Side-chain preferences of a minibinder against a Sphingomonas BLUF domain-containing protein

A loop tryptophan is the most distinctive residue of the site considered here on the BLUF domain-containing protein of Sphingomonas daechungensis. Together with a nearby phenylalanine, it adjoins a set of strands bearing both hydrophobic and charged side chains, and helices complete the surface. The binder is a helical protein of 86 residues. All structures and outcomes below come from computed predictions of the interface, and none from measurement.

Target sequence: MQLTSVTYTSLARANLPQAELETIQELSRAQNRAADITGLLVFNGTHFLQVVEGPERAIQGLIDRLRQDPRHSGFEIRDQRKVVSRSFPDWQMELIQVAPSLFEAREAIVDCLPDTVSDVIHMRLLRMTELISTISFQN

Starting binder sequence: QDAYSFFRFSDPRRARRLARSLLEFLLDLAEFYGSRRAERIARFLLDLLDRGRVSFDDDPDGISLEDVIALFLYILNYIFRRYPRR

Predicted structure:
């Protein structure tokens, strides 16, 4: 099966209610199951990031609908590739909600860890932060 | 902590499958764009997962699923800013 993988980002509509996010997840799961689409959706309070995988025509139809969706703006495809297999085969759509600070300050998060965190974990996180120290959080 | 993750599931096997999917996606992406730094980080995290150092019960010696999600988003942003749209 020839599969397409698309990753996009967008700016969510201001003050999007939690109930509407839950509706988006439920409708996405139903539509994705019917269209053989898998993936995940991340929301950080301001931005969406979504990975979708599936047959090319189904993915294009989904992208066309997403471009018209008034619940977000600034739709931008970051990656579009043909792939031989799914990365998220078990996930019709999982909504992952994260704190906005998670995108912006991973290094600062390490600095905020409680003193009771194991030194081994603390040093590993510092080492990972050094390895990716040039990454900006914002899209 | 309602803003951090939907993985309130008590099923660590499902959480582990998600962590692996995230990291394998990162590895595939890093290889496609030729990012050796992102590739090394993804392989390091996959190795931690294979050794059981990714934990869903706040093991002080392990890295949590939330840490994997954070690093996933970090590395995606790194790749997308350094290698715009392909």
């Amino acid at each position: 099966m020839q599969l397409t993988s698309v990753t996009y980002t967008s700016l969510a509509r201001a003050n999007l209610p939690q109930a509407e996010l839950e509706t988006i997840q439920e409708l996405s799961r139903a539509q994705n199951r019917a269209a053989d689409i898998t993936g995940l959706l991340v929301f950080n309070g301001t931005h969406f990031l979504q990975v979708v995988e599936g047959p090319e025509r189904a993915i294009q139809g989904l992208i066309d609908r997403l471009r018209q969706d008034p619940r977000h703006s600034g739709f931008e495809i970051r990656d579009q590739r043909k792939v031989v297999s799914r990365s998220f085969p078990d996930w019709q759509m999982e909504l992952i909600q994260v704190a906005p600070s998670l995108f912006e300050a991973r290094e600062a998060i390490v600095d905020c860890l409680p003193d009771t965190v194991s030194d081994v974990i603390h040093m590993r996180l510092l080492r990972m932060t050094e390895l990716i120290s040039t990454i900006s959080f914002q899209n | 902590q309602d803003a951090y993750s939907f993985f309130r599931f008590s099923d660590p096997r499902r959480a582990r499958r998600l962590a692996r999917s995230l990291l394998e996606f990162l590895l595939d992406l890093a290889e496609f764009y030729g990012s050796r730094r992102a590739e090394r980080i993804a392989r390091f995290l996959l190795d931690l997962l294979d050794r059981g150092r990714v934990s869903f019960d706040d093991d002080p010696d392990g890295i949590s699923l939330e840490d994997v999600i954070a690093l996933f988003l970090y590395i995606l942003n790194y790749i997308f800013r350094r290698y715009p749209r392909r």

In the starting model, the binder's first helix runs from the target's Trp91 and Phe88 to its strand residues Asp79 and Arg81. The third helix lies across the target's Val42, Leu49 and Ile96 and reaches its helical residues Leu102 and Arg106. Each variant is made from the running best, initially this design.

1. For binding to the target, L73N+F80L is predicted to be severely detrimental. In the binder's third helix, Leu73 originally rests on target Val42 and Val98, and Phe80 on target Thr7, Arg78 and Asp79. The variant cannot be placed reliably, so its contacts are unknown. A polar amide on a hydrophobic patch and the loss of a broad ring are both plausible costs. Neither change is kept.

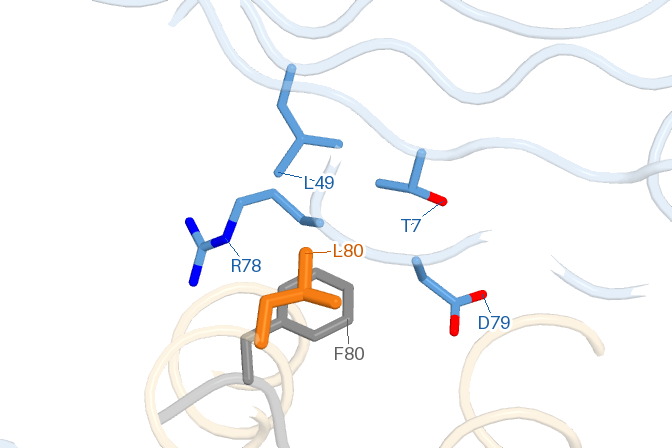
F80L beside target Thr7, Leu49, Arg78 and Asp79, with the old side chain gray, the new one orange and target residues blue. In every panel, a dashed line is a polar contact in that particular model; the text counts only contacts that most of the models share.

2. If L22F+L29R+D61E is engineered into this binder, the target is expected to find it a far looser partner. On the first helix, Phe22 reaches beyond target Phe88 to Leu40 and Ile96. Arg29, replacing a leucine against target Asp79, forms a salt bridge with it and a hydrogen bond to target Ser5, but approaches the like-charged Arg81. Binder loop residue Glu61 only grazes the target. The pose shifts, perhaps through crowding or repulsion, and the variant is discarded.

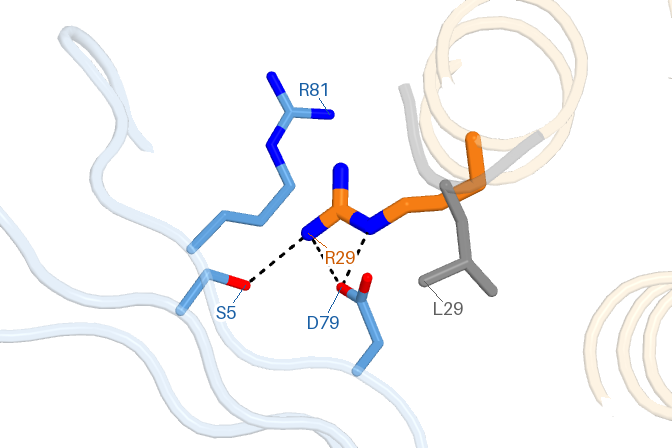
L29R with target Ser5, Asp79 and Arg81.

3. The changes are L76F+R86Y, and the binder's modelled hold on the target becomes looser. Third-helix Leu76 touches target Leu49, whereas Phe76 also reaches Thr7 and Arg78. The binder moves, and its Phe80 loses target Thr7. Since terminal position 86 makes no lasting contact in either form, competition between the neighbouring rings is a reasonable inference. The starting design stays.

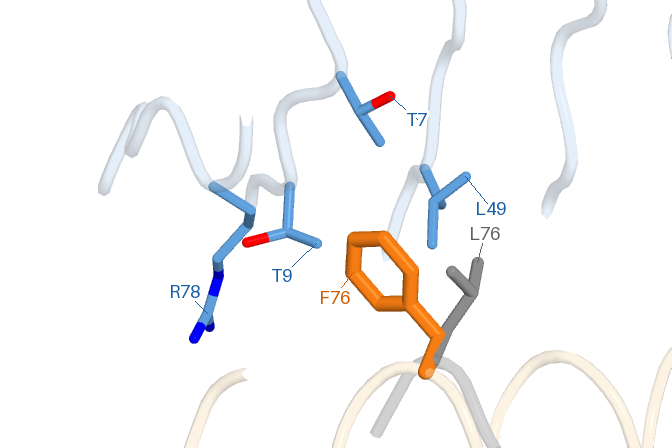
L76F with target Thr7, Thr9, Leu49 and Arg78.

4. When L29Y+R53V is introduced into the running best, predicted binding is greatly weakened. Binder Tyr29 lies against target Asp79 as the leucine does, and loop position 53 remains out of steady contact. In the shifted pose, binder Phe80 loses target Asp79, although new salt bridges appear elsewhere. These contacts do not explain so large a loss, and the changes are dropped.

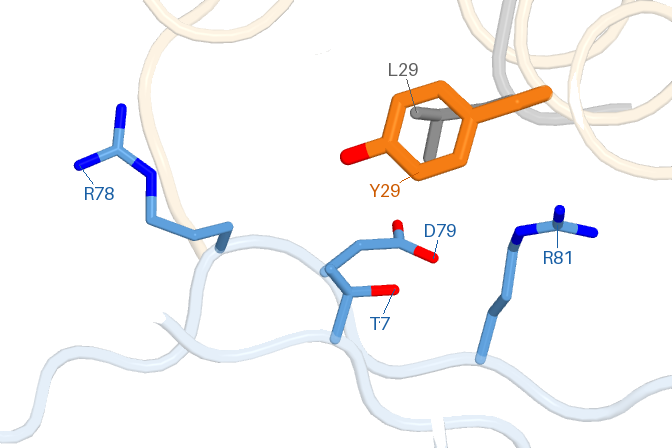
L29Y with target Thr7, Arg78, Asp79 and Arg81.

5. Against the target, the S21W+I41Y variant is predicted to perform far worse than the running best. First-helix Ser21 originally hydrogen-bonds to the backbone of target Ser87 and sits against Phe88, while second-helix Ile41 has no steady contact. No dependable pose emerges for the variant, which is set aside. Tryptophan may be too bulky so near the target's loop, though Tyr41 could also disturb the binder.

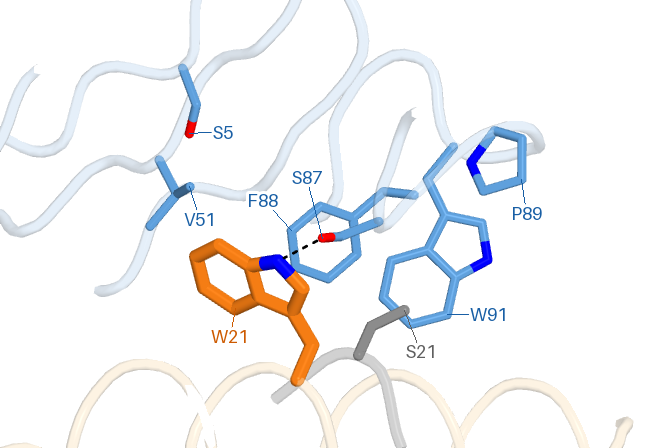
S21W with target Ser5, Val51, Ser87, Phe88, Pro89 and Trp91.

6. For binding to the target, S21D+L29I is computed to be neutral. Binder Asp21 stays against target Phe88 and trades the hydrogen bond with Ser87 for one with Trp91, while binder Ile29 keeps the contact with target Asp79. A small polar residue at 21 and an aliphatic one at 29 thus appear adequate. The running best is unchanged.

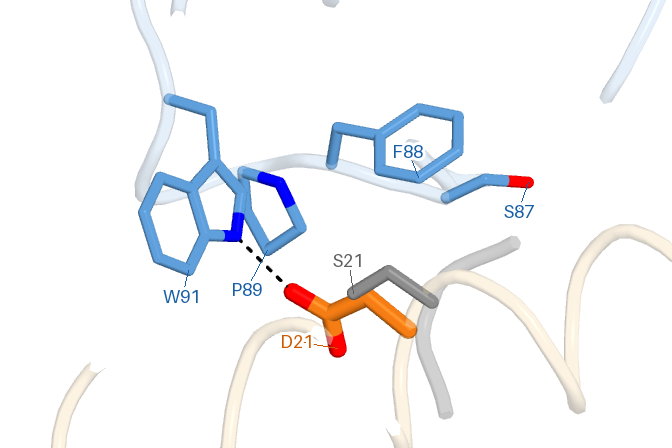
S21D with target Ser87, Phe88, Pro89 and Trp91.

7. If S5Y+F32Y is engineered into this binder, the target is expected to find it a tighter partner. In the binder's opening loop, Ser5 only brushes target Gln97, whereas Tyr5 lies on Val98 and Leu102. First-helix Tyr32 meets target Arg81 as the phenylalanine does, and a shift brings binder Arg17 and Ser21 against target Trp91. Added hydrophobic burial may be responsible, but neither change is isolated. This variant becomes the running best.

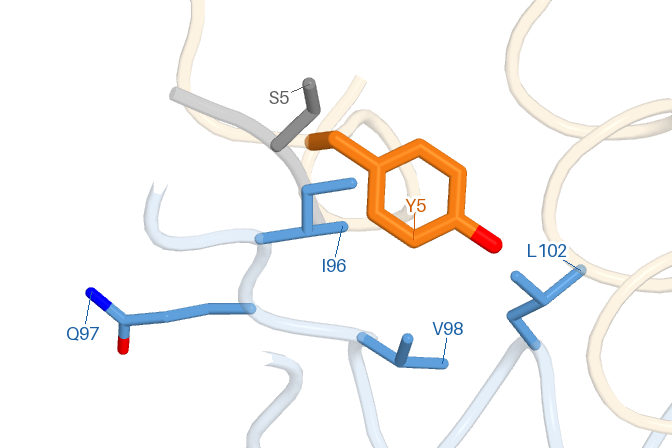
S5Y with target Ile96, Gln97, Val98 and Leu102.

8. The changes are A70Y+Y74K+R85Y, and the modelled hold on the target becomes tighter. On the third helix, Tyr70 covers target Leu102 and Arg106, where alanine reaches only the leucine. Position 74 exchanges packing against target Arg106 for a salt bridge with Glu107. In the binder's tail, position 85 gives up a salt bridge with target Glu76 to lie along Ile77, Arg78 and Gln80. Together these gains apparently outweigh binder Tyr5 leaving target Leu102, and all three changes are carried forward.

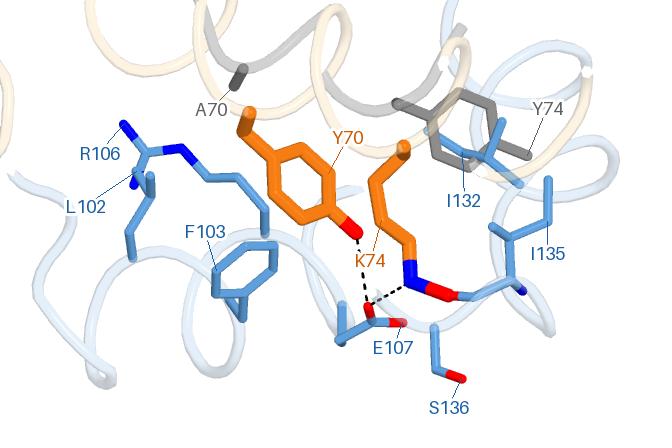
Y74K and A70Y with target Leu102, Phe103, Arg106, Glu107 and Ile132.

9. When F25H+E66Q is introduced into the running best, predicted binding is essentially unchanged. First-helix His25 stays against target Ser87 and Phe88, losing Val51 but adding a hydrogen bond to Ser87, which may compensate. Third-helix position 66 loses a marginal contact with target Arg106, and the salt bridge of binder Lys74 disappears. The changes are not adopted.

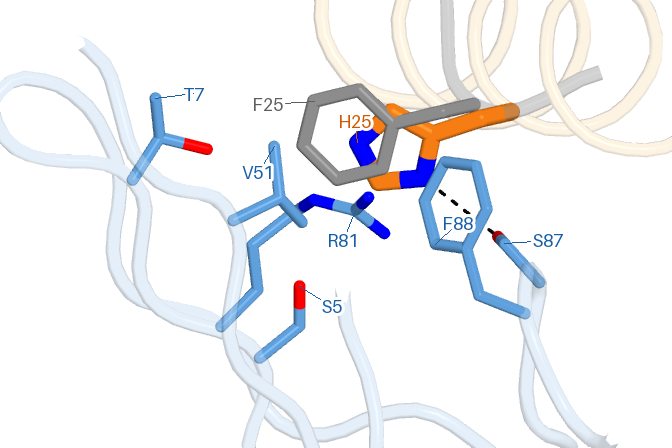
F25H with target Ser5, Thr7, Val51, Arg81, Ser87 and Phe88.

10. Against the target, the F6G+F25I+Y70F variant is predicted to perform much worse than the running best. Beforehand, binder Phe6 skims target Gln25 and Leu95, binder Phe25 rests on target Val51, Ser87 and Phe88, and binder Tyr70 on target Leu102 and Arg106. The variant has no reliable placement and is discarded. A more flexible loop, a β-branched residue replacing the ring at 25, or the missing hydroxyl at 70 could each contribute.

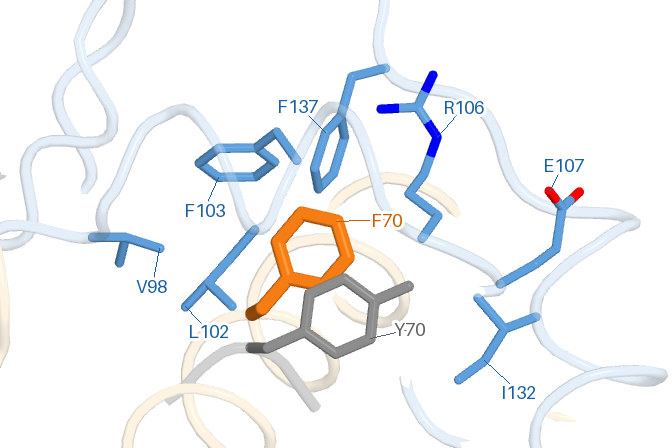
Y70F with target Val98, Leu102, Phe103, Arg106 and Glu107.

11. For binding to the target, L22W+I75F is computed to be strongly detrimental. Binder Leu22 touches only target Phe88, whereas Trp22 extends to Leu40, Val42 and Ile96, and third-helix Phe75 newly meets target Ile135. However, binder Phe72 and Leu73 lose target Leu40 and Val42, respectively. The indole may displace existing packing, consistent with the possible crowding by Phe22 in variant 2. Neither change is retained.

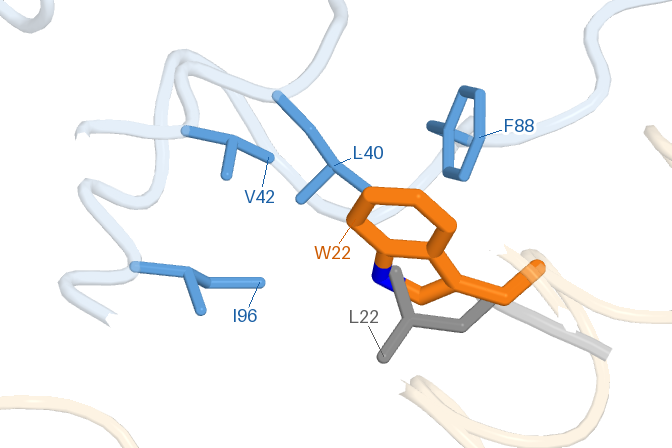
L22W with target Leu40, Val42, Phe88 and Ile96.

12. If Y4F+D61P is engineered into this binder, the target is expected to find it much the same partner. Both positions lie in binder loops. Phe4 settles on target Val98 and Leu102, where tyrosine only brushes Gln97, and position 61 moves its glancing contact from target Ile121 to Pro114. Packing is added at target Ile109 and Leu113, while the salt bridge of binder Lys74 is lost. The extra contacts bring no evident benefit, and the running best stands.

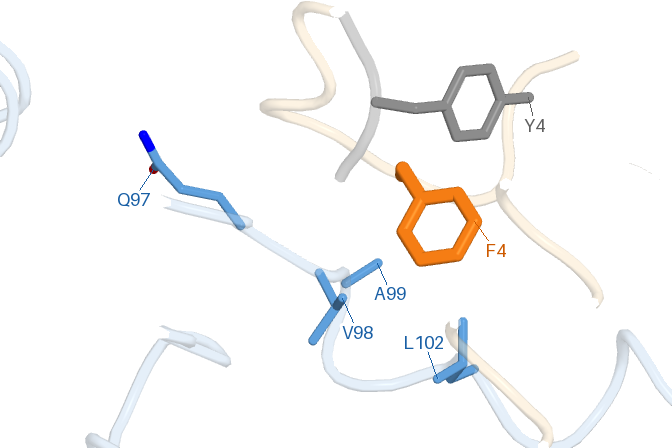
Y4F with target Gln97, Val98, Ala99 and Leu102, the old binder overlaid on the new pose.

13. The changes are Q1N+Y4R, and the modelled hold is neither tighter nor looser. Neither new residue engages the target steadily, so the faint contact of binder Tyr4 with target Gln97 seems dispensable. The same appears true of the bridge from binder Lys74 to target Glu107, which is again absent. The variant is not carried forward.

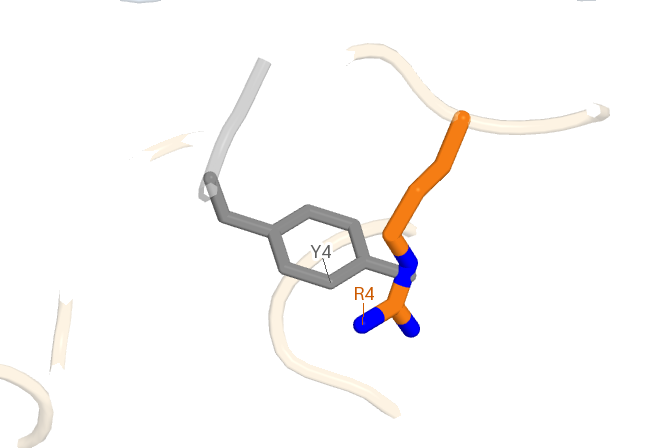
Y4R, with the old binder overlaid on the new pose and no target residue near enough to draw.

14. When E39A+I41L+I63L is introduced into the running best, predicted binding is left about the same. On the second helix, position 39 stays clear of the target, while Leu41 rests on target Met128, which isoleucine only grazes. Binder loop residues Leu63 and Phe9 gain target Leu113 and Glu94, respectively, as the pose shifts and binder Lys74 loses its bridge. These seemingly peripheral changes are not kept.

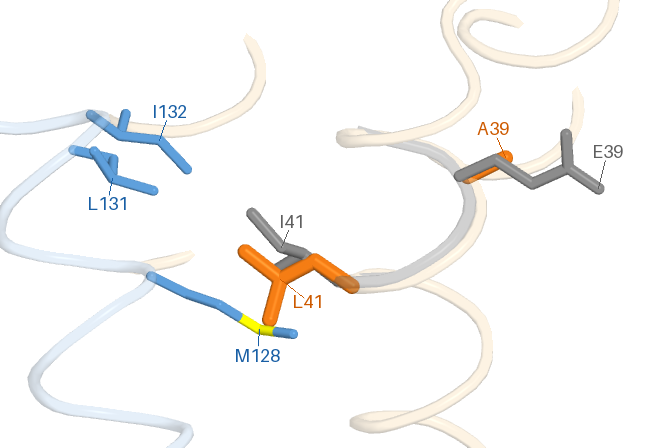
I41L and E39A with target Met128, Leu131 and Ile132.

15. Against the target, the R17L+K74A variant is predicted to perform on par with the running best. First-helix position 17 trades a salt bridge with target Asp90 for packing against Trp91, and binder position 74 trades its bridge with target Glu107 for contact with Ile132. Binder Arg14 loses both its bridge to target Glu94 and its proximity to the like-charged Arg29. Nonpolar contact can apparently replace these charge pairs, and the running best remains.

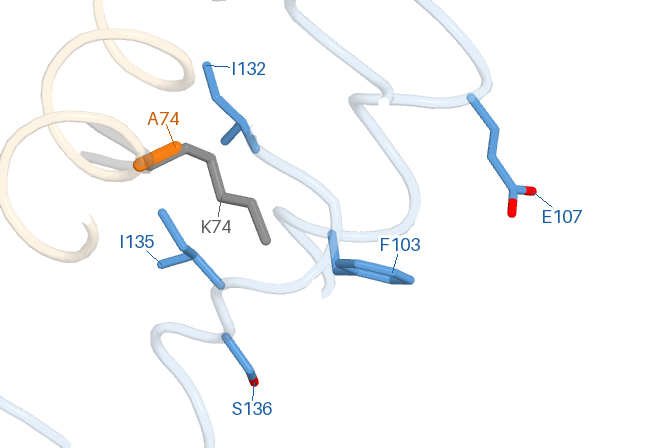
K74A with target Phe103, Glu107, Ile132, Ile135 and Ser136.

16. For binding to the target, L18I+L45M is predicted to be detrimental. First-helix Ile18 still meets target Trp91, and second-helix Met45 gains target Leu125, but the pose shifts and binder Arg17 and Lys74 lose their salt bridges. Variant 15 tolerates losing both bridges, so they are an incomplete explanation. The β-branched isoleucine may fit the helix less well, though its effect is not isolated. The changes are dropped.

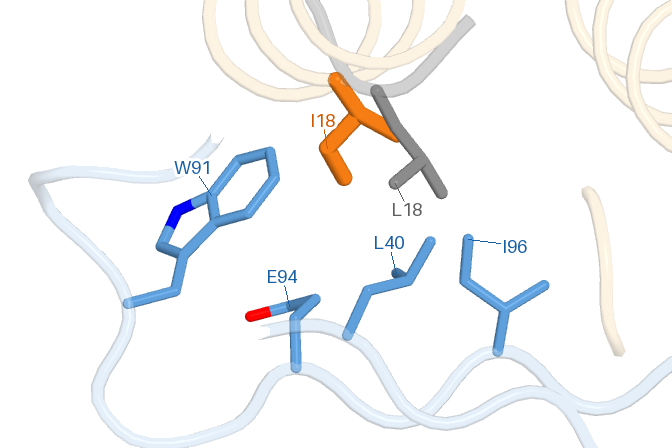
L18I with target Leu40, Trp91, Glu94 and Ile96.

The best design overall is variant 8, which carries S5Y+F32Y+A70Y+Y74K+R85Y. It is predicted to bind better than the starting design, and its interface is modelled with confidence.

Final binder sequence: QDAYYFFRFSDPRRARRLARSLLEFLLDLAEYYGSRRAERIARFLLDLLDRGRVSFDDDPDGISLEDVIYLFLKILNYIFRRYPYR

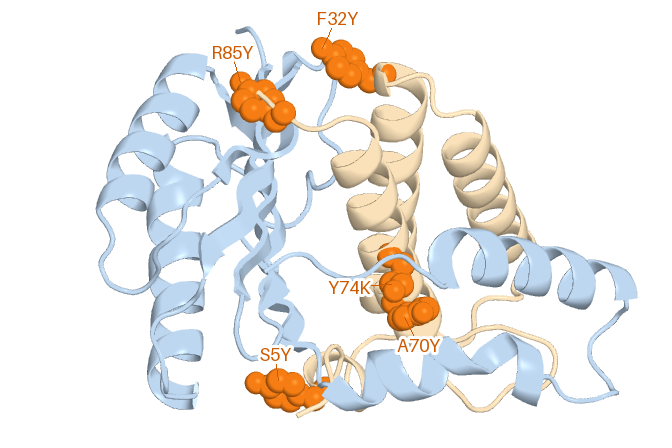
The whole final complex, with the target pale blue, the binder pale orange and side chains that differ from the start as orange spheres.

The predictions favor a binder that covers the target's strands and aromatic loop with closely fitted hydrophobic side chains, although every preference is inferred from changes made in combination. On the first helix, this means leucines at 18 and 22 against target Trp91 and Phe88, a small hydrogen-bonding residue at 21, a ring at 25, and leucine or isoleucine at 29 beside target Asp79. On the third, it means Leu73 and Leu76 over target Val42 and Leu49, with Phe80 against target Thr7, Arg78 and Asp79.

Around this core, the predictions favor tyrosines, notably at 70 against target Leu102 and Arg106 and at 85 along the strand bearing target Arg78. Those at 5 and 32 also accompany an improvement, though binder Tyr5 makes no steady contact in the final model. The salt bridges from binder positions 17 and 74 appear replaceable, and positions 1 and 4 tolerant. The predictions argue against larger aromatic residues at 21, 22, 29 and 76, arginine at 29 near target Arg81, and making position 73 polar while shrinking position 80.